Mutating a minibinder against KapA

The target was the serine/threonine kinase associate protein KapA from Myxococcaceae.

Target sequence: MDMLPQPSRTLKFDGFWRWLQEHTQCILRCGSVDAMLYDHDDFHWVVLEEDRQHIIQVLKGKVLVGELVMAGREVTEVNVAPDPDSGTQGHFLVELMGGPKEDPQVLYHFIMAHGIDPAPGHKDLKH

Starting binder: GMTFEEYMRRLGTDLTITKEELQRKIDEFLAENGIPNTPEIKRLAMRIFFRGKHEYLKRLAAQ

The two are predicted to dock like this:
Amino acid sequence: MDMLPQPSRTLKFDGFWRWLQEHTQCILRCGSVDAMLYDHDDFHWVVLEEDRQHIIQVLKGKVLVGELVMAGREVTEVNVAPDPDSGTQGHFLVELMGGPKEDPQVLYHFIMAHGIDPAPGHKDLKH
Amino acid sequence: GMTFEEYMRRLGTDLTITKEELQRKIDEFLAENGIPNTPEIKRLAMRIFFRGKHEYLKRLAAQ
């Protein structure tokens, strides 16, 4: 099994966040060093912004089961690549990078059922 | 000793490890084994760590 990273694409956090807001059902799991949130048949996902924080919630019915609070402003780069461990399922690993430039760290990660496509109408600013 | 993959997966089973302790242990393992401490290697380390944790948590849930 090849454990080295596969070729990937890079996104800005805001682009990833906007995409995620429209694809919450694609989240299979996510986390940080301190916490892991998992999908399950009875769960659904909600994403929201509050006080400049980017929050991922997992609910069972109306009950909050778990939550990941992300400091999105600390994310300097988002890497997306096929998850090498998914076999034929075609899942994607999303890594949210941060920390010092000389010692970059994975702050958060997501395993997604689908890759991230550009949204319709997405384009560069005038330059 | 342990290979890089085996060590990182094992660290994933330590559910009490802090972010700071994890980084220290990674840096020490790379140095002790002559492995370059590059951003790419650090990303791979975290990938294996999270997979190890995921596998371990699944095993616990199945008991």
């Amino acid at each position: 099994m090849d454990m080295l990273p596969q070729p990937s694409r890079t996104l800005k956090f805001d682009g990833f966040w906007r995409w995620l807001q429209e694809h919450t059902q694609c989240i299979l799991r996510c986390g940080s060093v301190d916490a892991m949130l998992y999908d399950h048949d009875d769960f659904h996902w909600v994403v929201l912004e509050e006080d400049r924080q980017h929050i991922i919630q997992v609910l069972k019915g109306k009950v909050l089961v778990g939550e990941l609070v992300m400091a999105g402003r600390e994310v300097t780069e988002v890497n997306v690549a096929p998850d090498p461990d998914s076999g034929t399922q075609g899942h994607f690993l999303v890594e949210l990078m941060g920390g010092p430039k000389e010692d970059p760290q994975v702050l958060y990660h997501f395993i997604m059922a689908h890759g991230i496509d550009p949204a319709p109408g997405h384009k560069d600013l005038k330059h | 000793g342990m290979t890089f993959e085996e060590y990182m997966r094992r660290l994933g089973t330590d559910l009490t490890i802090t972010k700071e302790e994890l980084q220290r242990k990674i840096d020490e393992f790379l140095a002790e084994n002559g492995i370059p401490n590059t951003p790419e290697i650090k990303r791979l380390a975290m990938r294996i760590f999270f997979r190890g944790k995921h596998e371990y948590l699944k095993r616990l849930a199945a008991q």

All structures and rankings here were computed predictions, and none came from measured binding.

The first step, F50N, ranked lower than the starting design, which remained the incumbent. The binder's Phe50, in helix 3, had rested against the target's Ser32, Val33 and His109. With asparagine there, the binder could not be placed reliably, which suggested that a small polar amide was a poor substitute for a broad nonpolar ring.

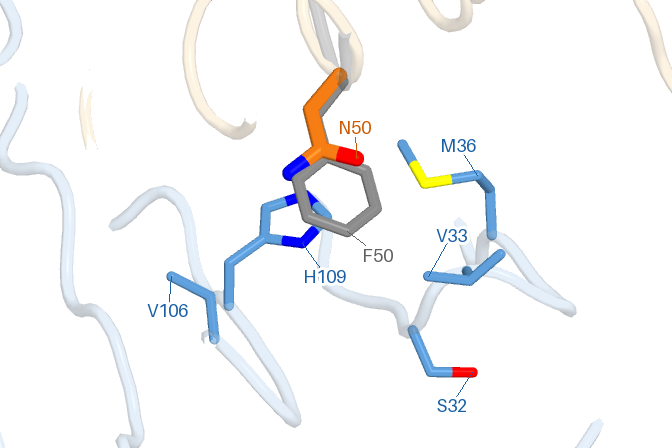
F50N laid onto the earlier design's pose, with the old side chain in gray, the new one in orange, and target residues including Ser32, Val33 and His109 in blue. Throughout, dashed lines are the polar contacts of just the one model drawn; the text counts only contacts that most of the models share.

Step 2, F50I, also ranked lower. Isoleucine kept the position hydrophobic, yet the binder's placement was again uncertain. The target surface around Ser32 and His109 probably favored the size or flatness of phenylalanine as well as its nonpolar character.

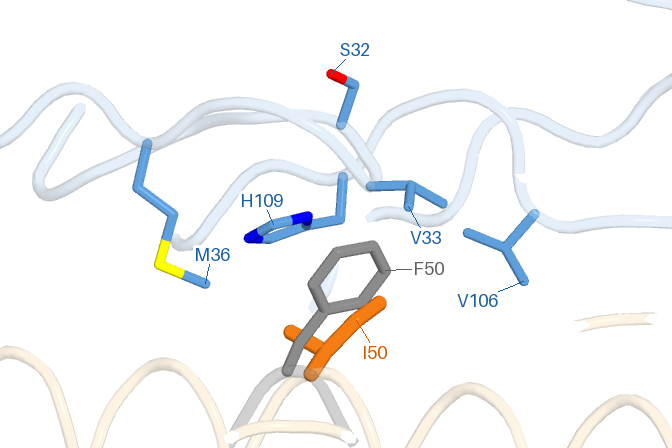
F50I beside target residues Ser32, Val33, Met36, Val106 and His109.

Step 3 paired K19M with F50V and ranked below the incumbent. The binder's Lys19, in helix 2, had touched target Val33, as had Phe50. No dependable complex emerged. Losing the ring was a plausible cause, although the two mutations could not be judged separately.

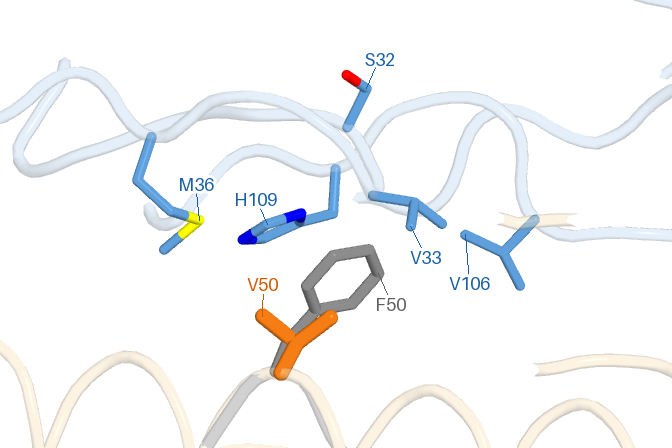
F50V laid onto the earlier design's pose, near target Ser32, Val33 and His109.

With K53L, step 4 gave a lower rank. The binder's Lys53, in helix 3, had lain against target Met36. Leucine can suit a methionine neighbor, but this variant had no trustworthy pose, so the position may have needed lysine's reach or its charged tip.

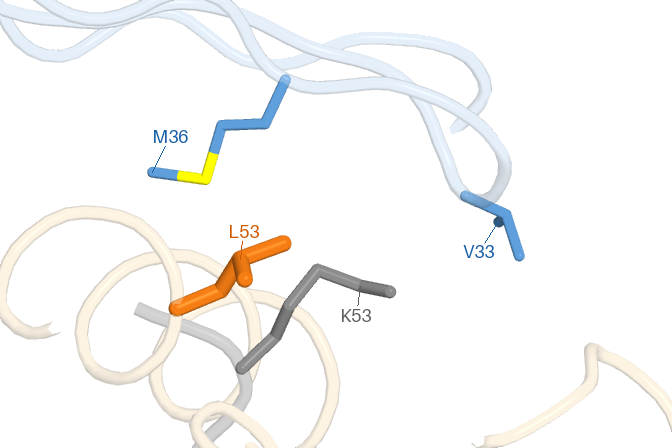
K53L with target Val33 and Met36.

Step 5 combined T18S and L22Y, and the pair ranked lower. In the binder, loop residue Thr18 had only grazed target Val33, while Leu22 in helix 2 had packed against it. The bulkier tyrosine may have fitted poorly, but the resulting pose was too uncertain to show this, and neither mutation was tested alone.

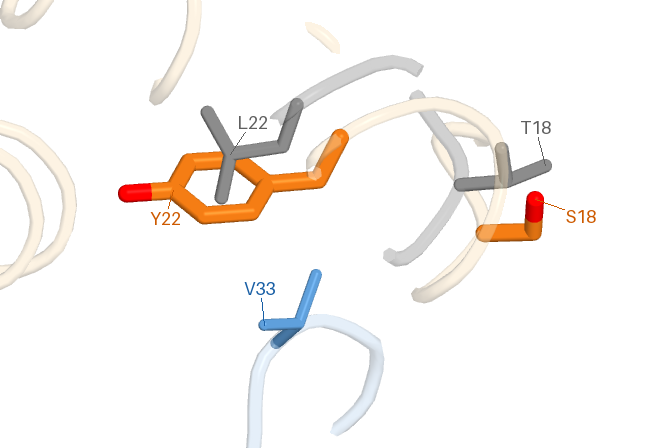
L22Y and T18S with target Val33.

Step 6 introduced K19Q and R51K, which together ranked far higher and made a new incumbent. The binder's Gln19 kept the contact with target Val33 and added a hydrogen bond to the backbone of target Val106. In helix 3, Lys51 preserved arginine's packing and salt bridge with target Asp85. Elsewhere, binder Arg47 gained packing against target Glu95, and binder Leu44 lost contact with target Leu4. An amide is well suited to pairing with a strand's backbone, so the new hydrogen bond was a likely contributor, though this step isolated neither mutation.

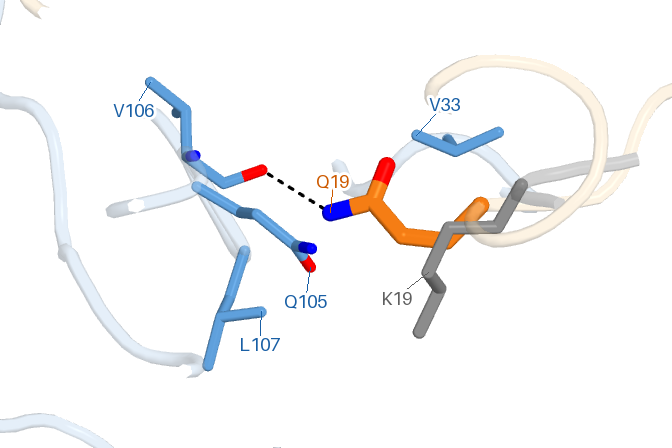
K19Q among target residues Val33, Gln105, Val106 and Leu107.

K53R, in step 7, ranked higher still and was carried forward. Like the lysine in the incumbent, binder Arg53 lay against target Met36 and donated a hydrogen bond to the backbone of target Val33. Binder Arg47 meanwhile gained contact with target Pro84 and lost its packing and salt bridge with target Glu95. These contacts did not clearly explain the gain, but together with K53L the result suggested a preference for a long, basic side chain.

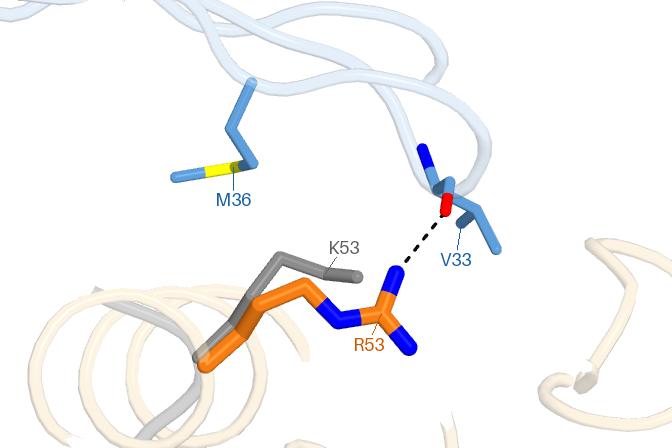
K53R next to target Val33 and Met36.

In step 8, Q19S with K51H ranked far lower. Binder Ser19 still touched target Val33 but lacked the hydrogen bond to target Val106, probably being too short. Binder His51 stayed against target Asp85 without a salt bridge, consistent with histidine being mostly uncharged. Either loss could have mattered, and a contact gained between binder Leu22 and target Val33 did not compensate.

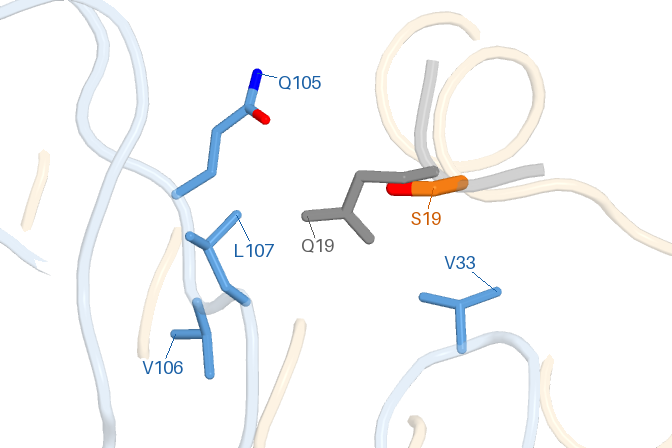
Q19S with target Val33, Gln105, Val106 and Leu107.

Step 9, F49I plus F50H, fell far below the incumbent. In helix 3, binder Phe49 had covered target Val33, while Phe50 had met the target's Ser32, Val33, Met36 and His109. Replacing both left no credible pose. Histidine's smaller, more polar ring may have suited this patch poorly, although the mutation at position 49 could also have contributed.

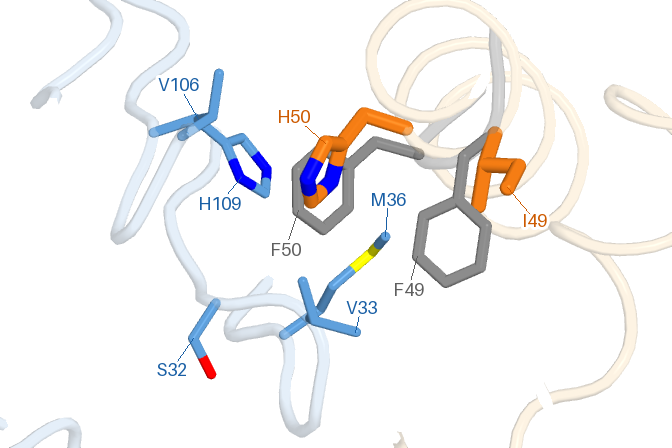
F50H and F49I with target residues including Ser32, Val33, Met36 and His109.

F50Y and L57W, made together in step 10, likewise ranked far lower. Binder Leu57, further along helix 3, had sat against target Met36 and Tyr38. Both mutations added bulk, and tyrosine also brought a hydroxyl to the Phe50 site. Crowding at either position was possible, but there was no reliable complex in which to check.

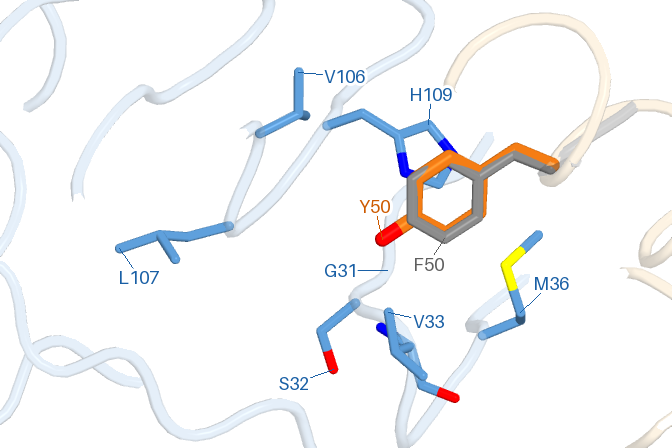
F50Y laid onto the earlier design's pose, amid target residues including Gly31, Ser32, Met36 and His109.

Step 11 made L57V alone, and it ranked lower. Binder Val57 still reached target Tyr38 but lost leucine's contact with target Met36. The shorter side chain apparently could not span this hydrophobic patch.

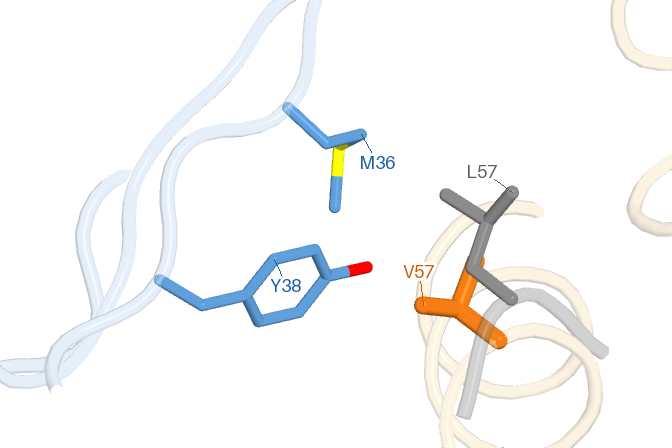
L57V beside target Met36 and Tyr38.

Step 12, Q19V, ranked far lower. Binder Val19 kept the packing against target Val33, and binder Leu22 joined it there, but a valine side chain cannot hydrogen bond to the backbone of target Val106. As a single mutation, this gave firmer evidence than step 8 that glutamine mattered, most likely through its amide.

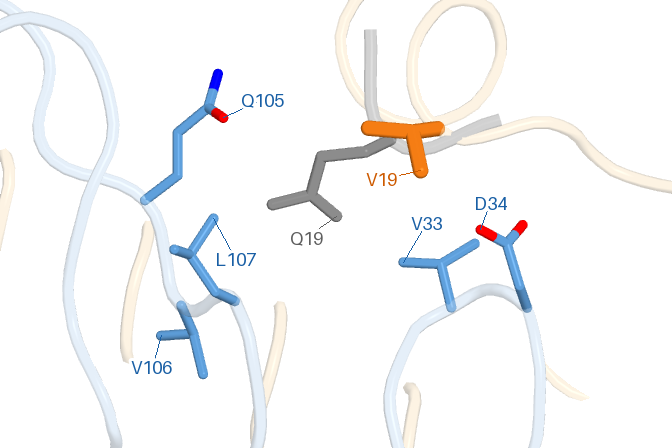
Q19V near target residues including Val33, Gln105 and Val106.

H54F ranked higher in step 13 and joined the incumbent. Binder His54, in helix 3, had contacted target Arg29 and Tyr38, and phenylalanine kept both while also reaching target Met36. A more hydrophobic side chain probably suited this strand surface better. Other contacts shifted too: binder Gln19 gained a hydrogen bond to target Gln105, binder Arg47 a salt bridge to target Asp85, and binder Lys58 packing against target Tyr38. Binder Phe50 lost contact with target Val33, as did binder Leu57 with target Tyr38.

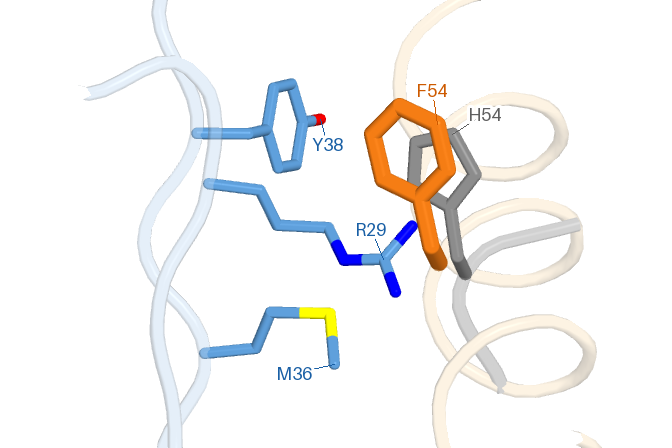
H54F with target Arg29, Met36 and Tyr38.

Step 14, Q23N, ranked about level and was not kept. Binder Gln23, in helix 2, had leaned on target Gln105, whereas the shorter asparagine hardly reached it. The hydrogen bond from binder Gln19 to that residue also disappeared, suggesting that the contacts with target Gln105 contributed little.

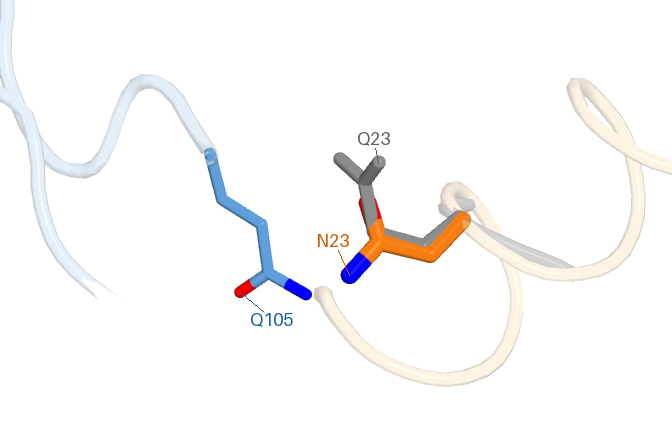
Q23N beside target Gln105.

F54L left the rank essentially unchanged in step 15, so the incumbent retained Phe54. Leucine met the same target residues, Arg29, Met36 and Tyr38. This binder position therefore seemed to need hydrophobic bulk more than an aromatic ring.

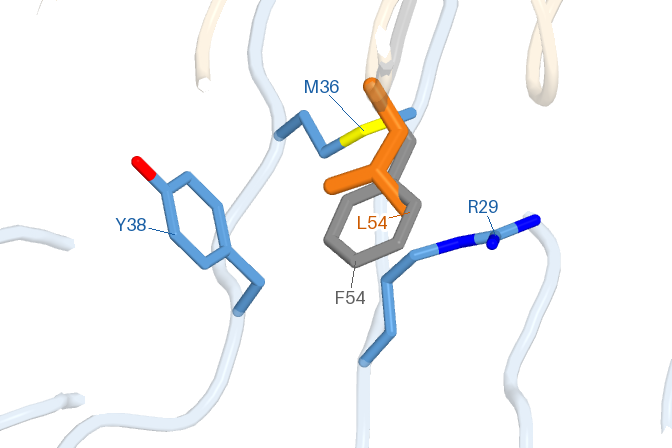
F54L near target Arg29, Met36 and Tyr38.

Step 16, F50D, ranked far lower. Binder Phe50 had been nestled against target Ser32, Met36 and His109, and the aspartate variant could not be positioned with confidence. Aspartate offers little nonpolar surface and its charge is costly to bury, which probably made it a poor match here.

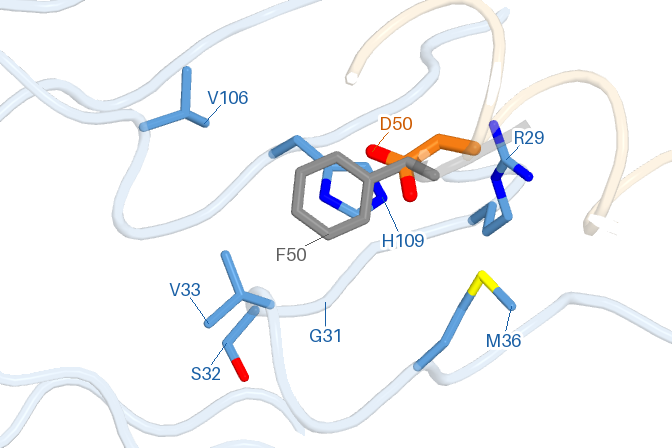
F50D among target residues including Arg29, Ser32, Met36 and His109.

The best design overall came from step 13 and carried K19Q, R51K, K53R and H54F. It ranked far higher than the start, and its interface was predicted with confidence.

Final binder: GMTFEEYMRRLGTDLTITQEELQRKIDEFLAENGIPNTPEIKRLAMRIFFKGRFEYLKRLAAQ

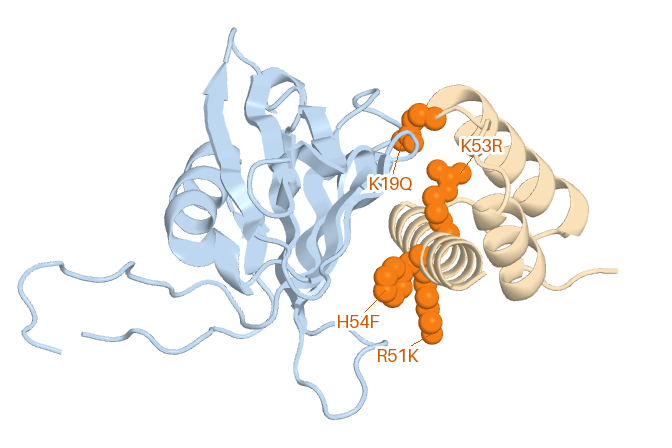
The final complex, with the target in pale blue, the binder in pale orange and the side chains that differ from the start as orange spheres.

The predictions favored a binder whose helix 3 laid a hydrophobic face across the target's strands. Phenylalanine was preferred at binder position 50, against target Ser32, Met36 and His109, and every variant that replaced it ranked lower. Binder position 54 accepted phenylalanine or leucine against target Arg29, Met36 and Tyr38, while position 57 did better with leucine than with valine.

Around that face, the predictions favored long polar side chains on the binder: glutamine at 19 to reach the backbone of target Val106, arginine at 53 beside target Val33 and Met36, and probably a positive charge at 51 for target Asp85. The binder's Lys42, Arg43 and Arg47 also formed salt bridges with target Asp103, Glu95 and Asp85, respectively, though they were never mutated. The changes to avoid, by these predictions, were replacing Phe50, putting a short side chain at 19, using leucine at 53 and shortening Leu57.